Designing a minibinder against a RelE/ParE family toxin

The target is a RelE/ParE family toxin from a type II toxin-antitoxin system of Actinomycetes. Its binding site spans helices, strands and loops, combining a hydrophobic patch with several positively charged side chains.

Target sequence: MGERYEIELEAEVQQWLDSLPPADYLRVMKLADFLADHAETLGEPQTRHLGGKLRELRFSLHRREQRITYWLAPARRIVMLTVFHKTRMRETAEVDRAHAAQQRCEAKHRPANSHEIYDRNVKEEEL

The starting binder has 79 residues and meets this site with two helices: MTPEAREALAILIFRGEFAGEALGNLLSLLGEMEQNFAGASEEKQQELLDDYEDHSKAFRESLAAFQQAIENFEEAMRQ

Co-folded model of the target and the binder:
Amino acid sequence: MGERYEIELEAEVQQWLDSLPPADYLRVMKLADFLADHAETLGEPQTRHLGGKLRELRFSLHRREQRITYWLAPARRIVMLTVFHKTRMRETAEVDRAHAAQQRCEAKHRPANSHEIYDRNVKEEEL
Amino acid sequence: MTPEAREALAILIFRGEFAGEALGNLLSLLGEMEQNFAGASEEKQQELLDDYEDHSKAFRESLAAFQQAIENFEEAMRQ
């Protein structure tokens, strides 16, 4: 079908994913996979527009709210740009940082790291 | 099943799982409050109340989205 988006990770997001406990990593990857299949139709509360081309994927890990910012780039690519813990005091700065990351990403027109080549393998016995 | 119904079903399942996680988070927080609120410092009490506001809002939003997904799936299955 060609409806699925390909996920690309900026270094910040890839490094964050590499740092997660295996179960958390798999949960985030399940969310990312679902987003890739449903990028056009998935909306609030799981995703939110942040203005311009910027969007965020919203989820929790261990009762802490996480945000991964992303944009839908040409050729059906989802580029995940930044990741942060939502707090009452820092959200505006994180949104501004994500906008800058999106603009730099678009200006370069080159692929980020491919999500299809996730360096992390999680063995079933680790779960 | 039509492609539309298949899509609606996928969304329904995903939103149900999301709502279940939000409920679990809220219930976990309520358990912490039951055990610790009365003996906690004013600063910690305020943190728990702020967390409750956040978790309860997240749950209510996810539940509303799940309920809408149920209606959408049922409508899609009628076509």

All structures and outcomes here are computed predictions, not measurements. Each round makes substitutions in the working design, the best binder so far.

1. Problem: Binder Glu7 hydrogen-bonds to target His38 and Thr41, Glu21 forms a salt bridge with target Arg27, and His55 hydrogen-bonds to the backbone of target Arg63. Briefly: Glu7His/Glu21Trp/His55Asp and binding? Solution: Predicted binding is severely impaired, and we keep the starting design. No reliable bound arrangement emerges. Losing several polar links at once may be responsible, but no single substitution can be blamed.

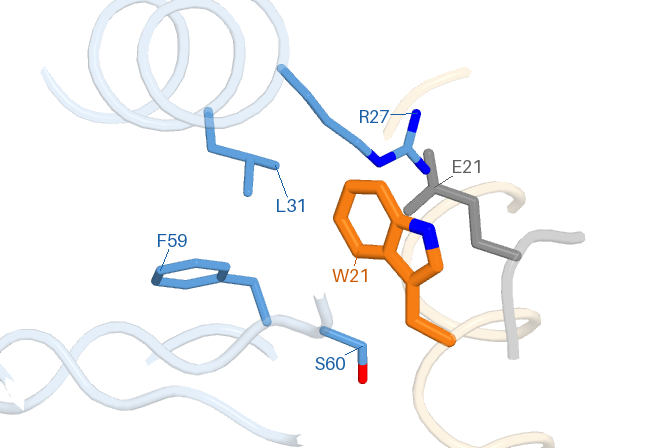
Glu21Trp beside target Arg27, Leu31, Phe59 and Ser60, with the old side chain gray, the new one orange and target residues blue. These views use one predicted model apiece and draw its polar contacts as dashes; the description keeps to bonds found in a majority of the models.

2. Problem: On the binder's first helix, Phe14 nestles against target Leu31, Phe34, Leu42 and Gln46, while Glu21 pairs with target Arg27. Does Phe14Tyr/Glu21Asp help or hurt? Solution: It hurts predicted binding and is dropped. Both positions keep their partners, but binder Glu7 loses target Thr41 and binder Ile11 loses target Phe34. The added hydroxyl or the shorter acid may shift the helix.

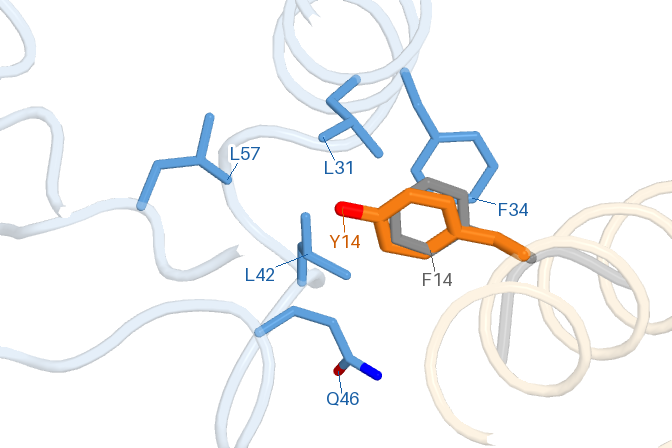
Phe14Tyr among target Leu31, Phe34, Leu42 and Gln46.

3. Problem: Binder Ala10 grazes target Phe34 and His38, Glu32 forms a salt bridge with target Arg63, and Ala65 rests on target Pro45. What happens to affinity with Ala10Leu/Glu32Asp/Ala65Met? Solution: Predicted affinity falls, so the working design stands. Leu10 and Met65 find no new partners, and Asp32, perhaps too short, loses its bridge. Binder Glu61 also approaches target Glu44, a possible source of repulsion.

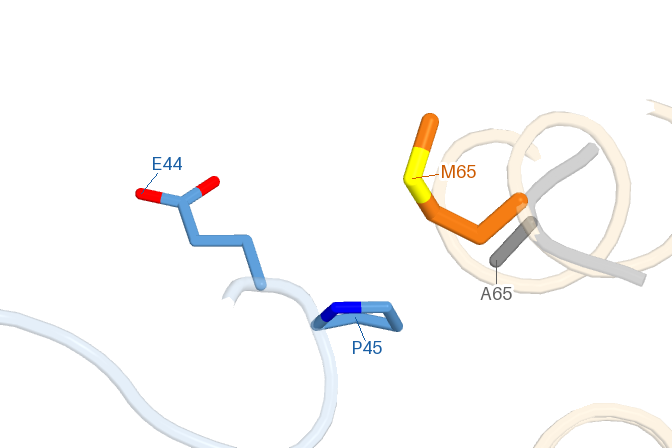
Ala65Met beside target Glu44 and Pro45.

4. Problem: Binder Asn25, on the first helix, hydrogen-bonds to target Ser60 and lies against target Arg63. Would Asn25Asp make binding worse or better? Solution: Neither, by prediction, and Asn25 stays. Aspartate keeps both contacts, probably because it is similar in shape, and its charge brings no evident benefit.

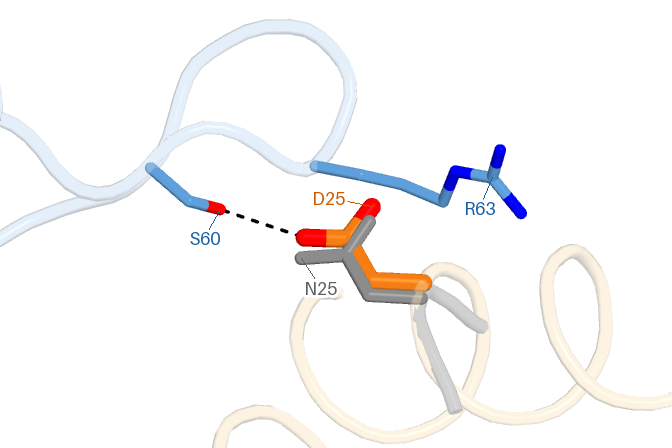
Asn25Asp with target Ser60 and Arg63.

5. Problem: Binder Phe18 lies against target Pro45, Gln46, Arg58 and Phe59, and binder Glu32 pairs with target Arg63. Can you judge whether Phe18Asp/Glu32Gln makes a better or a worse binder? Solution: A far worse one is predicted, and we discard it. The complex is too uncertain to read contacts from. Partly burying an acid while neutralizing a salt bridge partner could plausibly be costly.

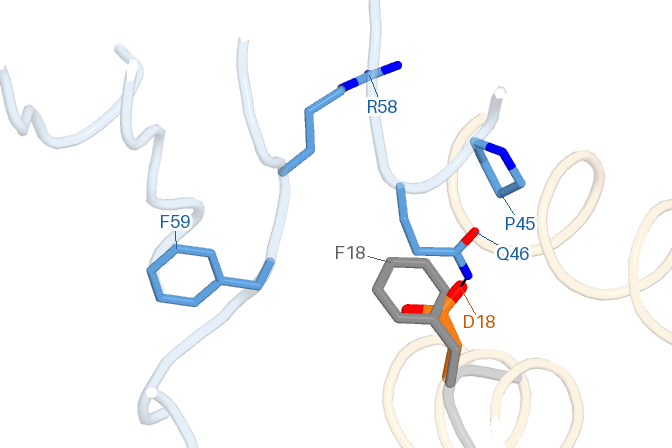
Phe18Asp with target Pro45, Gln46, Arg58 and Phe59.

6. Problem: Binder Phe18 sits in that same pocket, Asn25 touches target Ser60 and Arg63, and binder His55 bonds to that arginine's backbone. Is Phe18Gln/Asn25Asp/His55Leu stronger or weaker than the working design? Solution: Neither; modelled binding is about equal, and we do not adopt it. Gln18 touches only target Gln46, while Asp25 and Leu55 lean on target Arg63 without hydrogen bonds. The ring at position 18 appears dispensable, unless the other substitutions compensate.

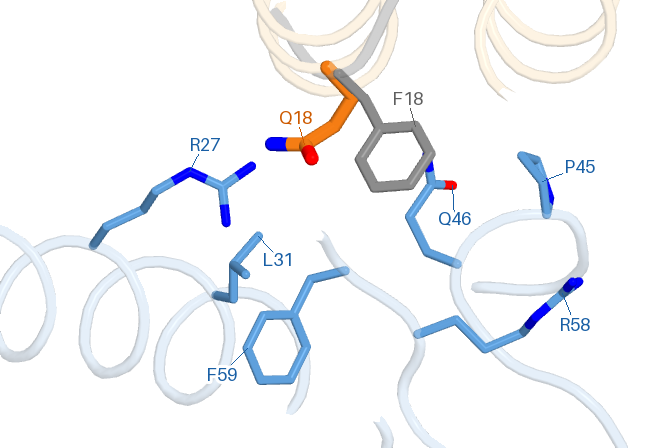
Phe18Gln near target Pro45, Gln46, Arg58 and Phe59.

7. Problem: Binder Asp50, on the second helix, meets target Arg88 through packing, a backbone hydrogen bond and a salt bridge. In brief, what does Asp50Leu do to binding? Solution: Essentially nothing in the prediction, so Asp50 remains. Leucine loses only the salt bridge, perhaps cheaply because binder Asp54 also pairs with that arginine.

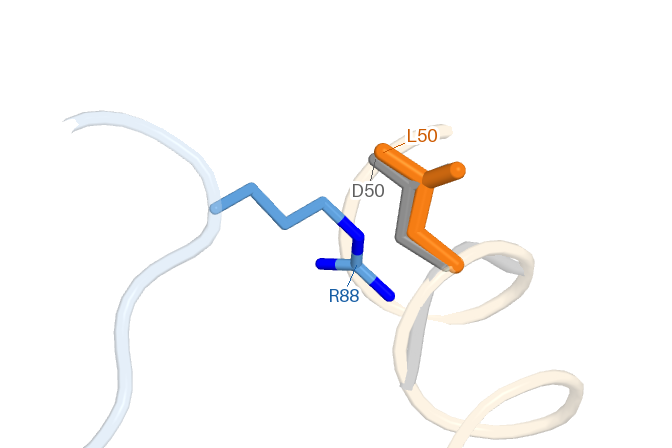
Asp50Leu beside target Arg88.

8. Problem: Binder Phe18 contacts target Pro45, Gln46, Arg58 and Phe59, and binder Asn25 contacts target Ser60 and Arg63. Does Phe18Tyr/Asn25Leu help or hurt? Solution: It hurts computed binding and is set aside. Tyr18 hydrogen-bonds to the backbone of target Pro45, but Leu25 cannot bond to target Ser60, and binder Glu32 loses its bridge to target Arg63. These losses together may outweigh the gains.

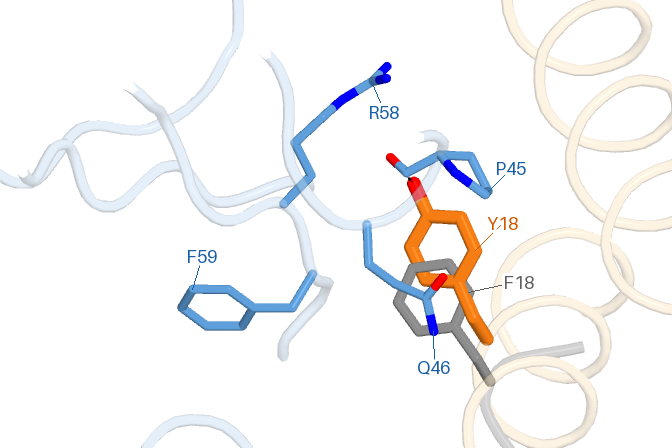
Phe18Tyr with target Pro45, Gln46, Arg58 and Phe59.

9. Problem: Binder Ile11 rests on target Phe34, Phe18 occupies its pocket beside target Gln46, and Ser62 only brushes target Pro45. What happens to affinity with Ile11Met/Phe18Tyr/Ser62Asn? Solution: Predicted affinity rises, and this becomes the working design. Met11 reaches target Leu42 as well as Phe34, Tyr18 hydrogen-bonds to the backbone of target Arg58, and Asn62 bonds to target Gln46. Any of these could contribute, though tyrosine also appears in the weaker variant of round 8.

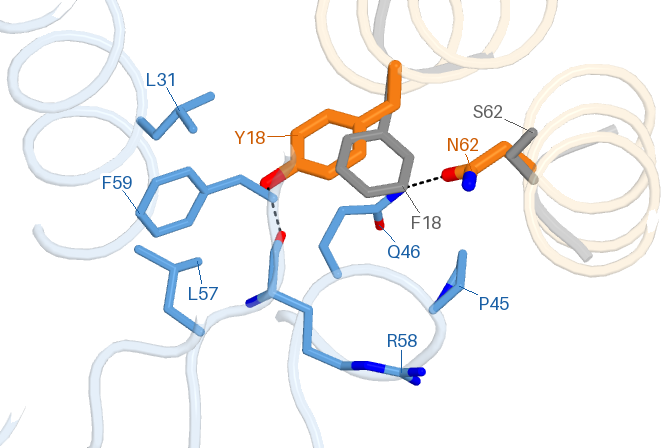
Phe18Tyr/Ser62Asn among target Leu31, Pro45, Gln46, Arg58 and Phe59.

10. Problem: Binder Ser28 hydrogen-bonds to target Arg63, and binder His55 now packs against it. Would Ser28Val/His55Tyr make binding worse or better? Solution: Worse, as modelled, and neither is kept. Val28 merely touches the arginine, Tyr55 bonds to its backbone, and binder Leu29 and Glu32 lose hold of it. The bulkier pair probably disturbs the cluster around this side chain.

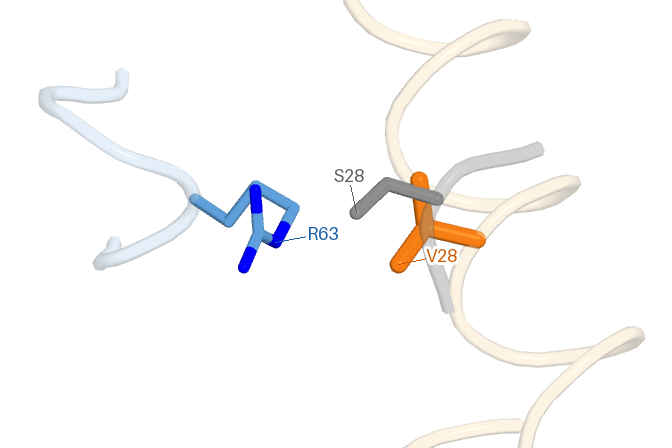
Ser28Val beside target Arg63.

11. Problem: Binder Glu61, on the second helix, lies against target Pro45. Would you expect Glu61Phe to give a better or a worse binder? Solution: A much worse one is predicted, so Glu61 stays. The ring touches target Glu44 and Pro45, but binder Leu29 and His55 lose contact with target Arg63. Bulk here may tilt the binder away from contacts elsewhere.

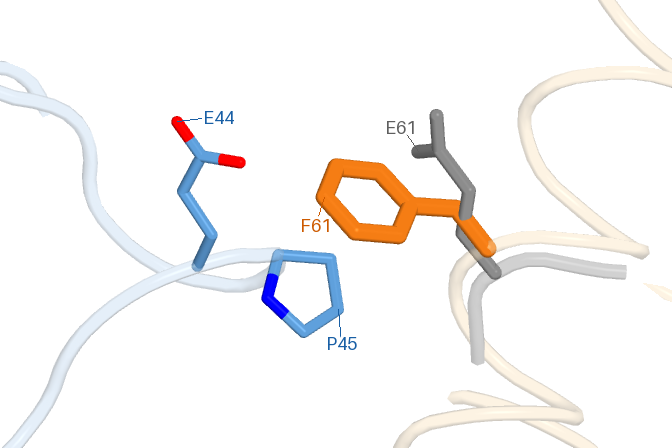
Glu61Phe with target Glu44 and Pro45.

12. Problem: Binder Phe14 spans target Leu31, Phe34, Leu42 and Gln46. Which describes the Phe14Val variant, stronger or weaker? Solution: Weaker by prediction, and we retain Phe14. Valine reaches only target Phe34, suggesting that this patch needs size as well as hydrophobicity.

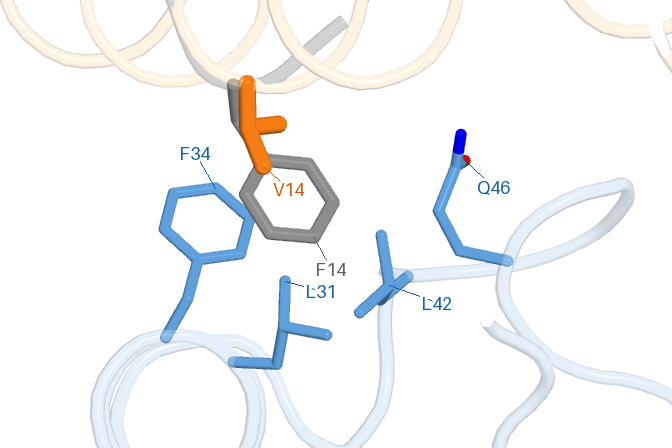
Phe14Val among target Leu31, Phe34, Leu42 and Gln46.

13. Problem: Binder Tyr18 touches target Leu31, Gln46 and Phe59 and bonds to the backbone of target Arg58. Briefly: Tyr18Lys and binding? Solution: Predicted binding improves, and Lys18 joins the working design. Lysine packs only against target Gln46, and binder Ala65 loses target Pro45. The contacts do not explain this gain.

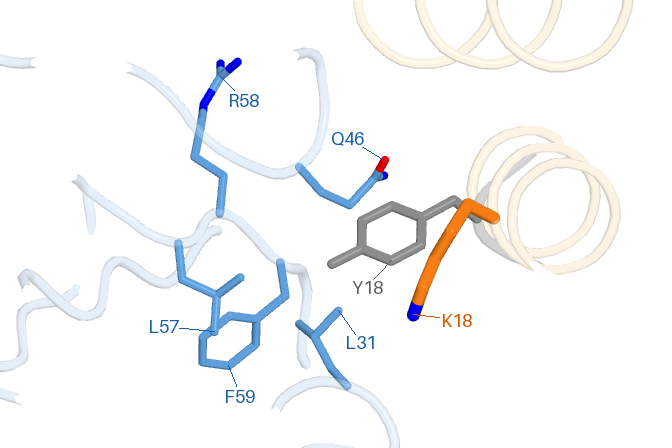
Tyr18Lys near target Leu31, Gln46, Arg58 and Phe59.

14. Problem: Binder Met11 touches target Phe34 and Leu42, while binder Asp50 and Asp54 hold target Arg88, the latter by a salt bridge. Does Met11Trp/Asp50Gln/Asp54Tyr help or hurt? Solution: It hurts predicted binding badly and is rejected. Trp11 adds contact with target His38 and Thr41, Gln50 hydrogen-bonds to target Arg88, and Tyr54 switches to target Glu65. The lost salt bridge or crowding by tryptophan could be responsible.

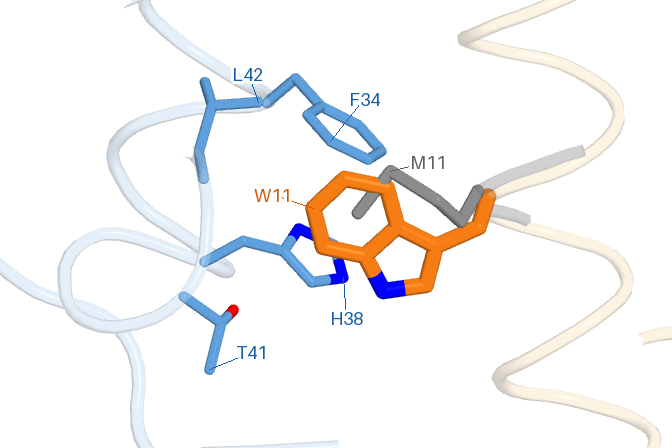
Met11Trp with target Phe34, His38, Thr41 and Leu42.

15. Problem: Binder Arg15 hydrogen-bonds to target Gln46 and the backbone of target Glu44, and binder His55 rests on target Arg63. What happens to affinity with Arg15Lys/His55Ile? Solution: Computed affinity rises, and both are carried forward. Each keeps its predecessor's contacts, and binder Met11 now also reaches target His38. A subtly better fit is plausible, but we cannot divide the credit.

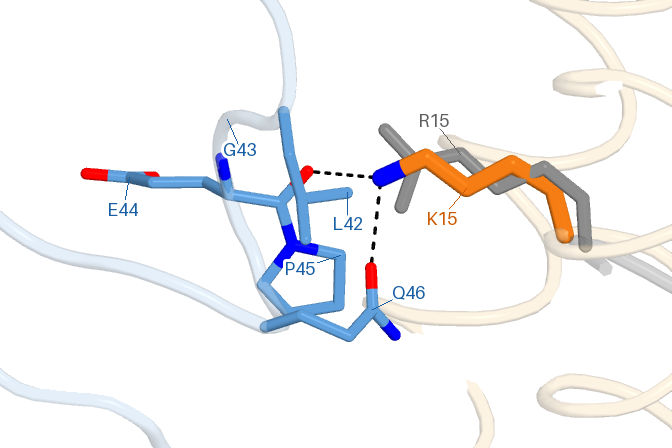
Arg15Lys beside the target loop from Leu42 to Gln46.

16. Problem: Binder Glu7 bonds to target His38 and Thr41, Lys15 to target Glu44 and Gln46, and Glu32 pairs with target Arg63. Would Glu7Ser/Lys15Ile/Glu32Trp make binding worse or better? Solution: Far worse in the prediction, so the working design stands. Ser7 and Ile15 hardly reach the target, Trp32 finds no stable partner, and binder Asn25 loses its bond to target Ser60. Stripping polar links along the first helix is the likely cause.

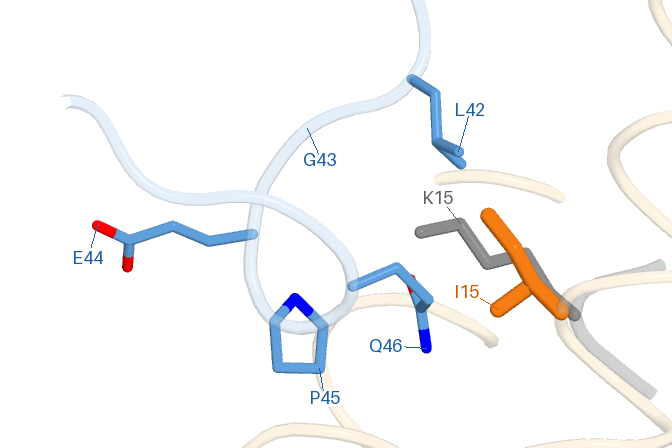
Lys15Ile beside the target loop from Leu42 to Gln46.

The best design overall comes from round 15. It carries Ile11Met/Arg15Lys/Phe18Lys/His55Ile/Ser62Asn and is predicted to bind far better than the start, with a confidently modelled interface.

Final sequence: MTPEAREALAMLIFKGEKAGEALGNLLSLLGEMEQNFAGASEEKQQELLDDYEDISKAFRENLAAFQQAIENFEEAMRQ

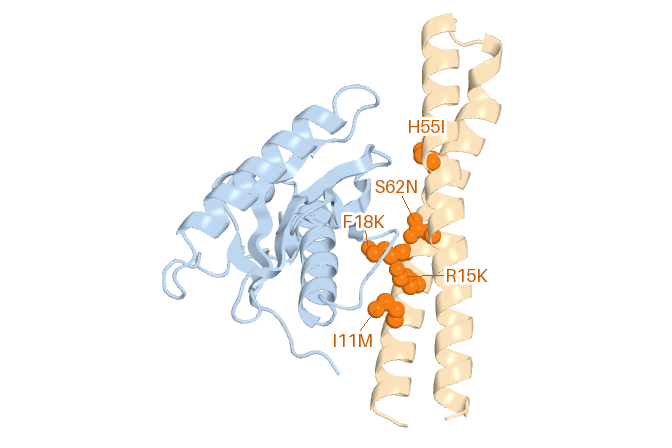
The final complex, with the target pale blue, the binder pale orange and side chains that differ from the start as orange spheres.

What, then, does this target want? The predictions favor a first helix that covers the patch around target Phe34 and Leu42 with phenylalanine at position 14 and a flexible hydrophobic residue such as Met11. Polar links run alongside: binder Glu7 to target His38 and Thr41, Lys15 and second-helix Asn62 to target Gln46, and binder Glu17, Glu21 and Asp54 to target Lys30, Arg27 and Arg88, respectively. Target Arg63 is cradled by binder Asn25, Ser28, Leu29, Glu32 and Ile55. Many of these choices are untested alone, whereas lysine at position 18 is directly favored over tyrosine.

The predictions disfavor shrinking position 14 to valine, placing phenylalanine at 61, and combinations that put an acid at 18, strip several polar links or loosen the hold on target Arg63. Extra contacts from a larger side chain do not by themselves promise better predicted binding.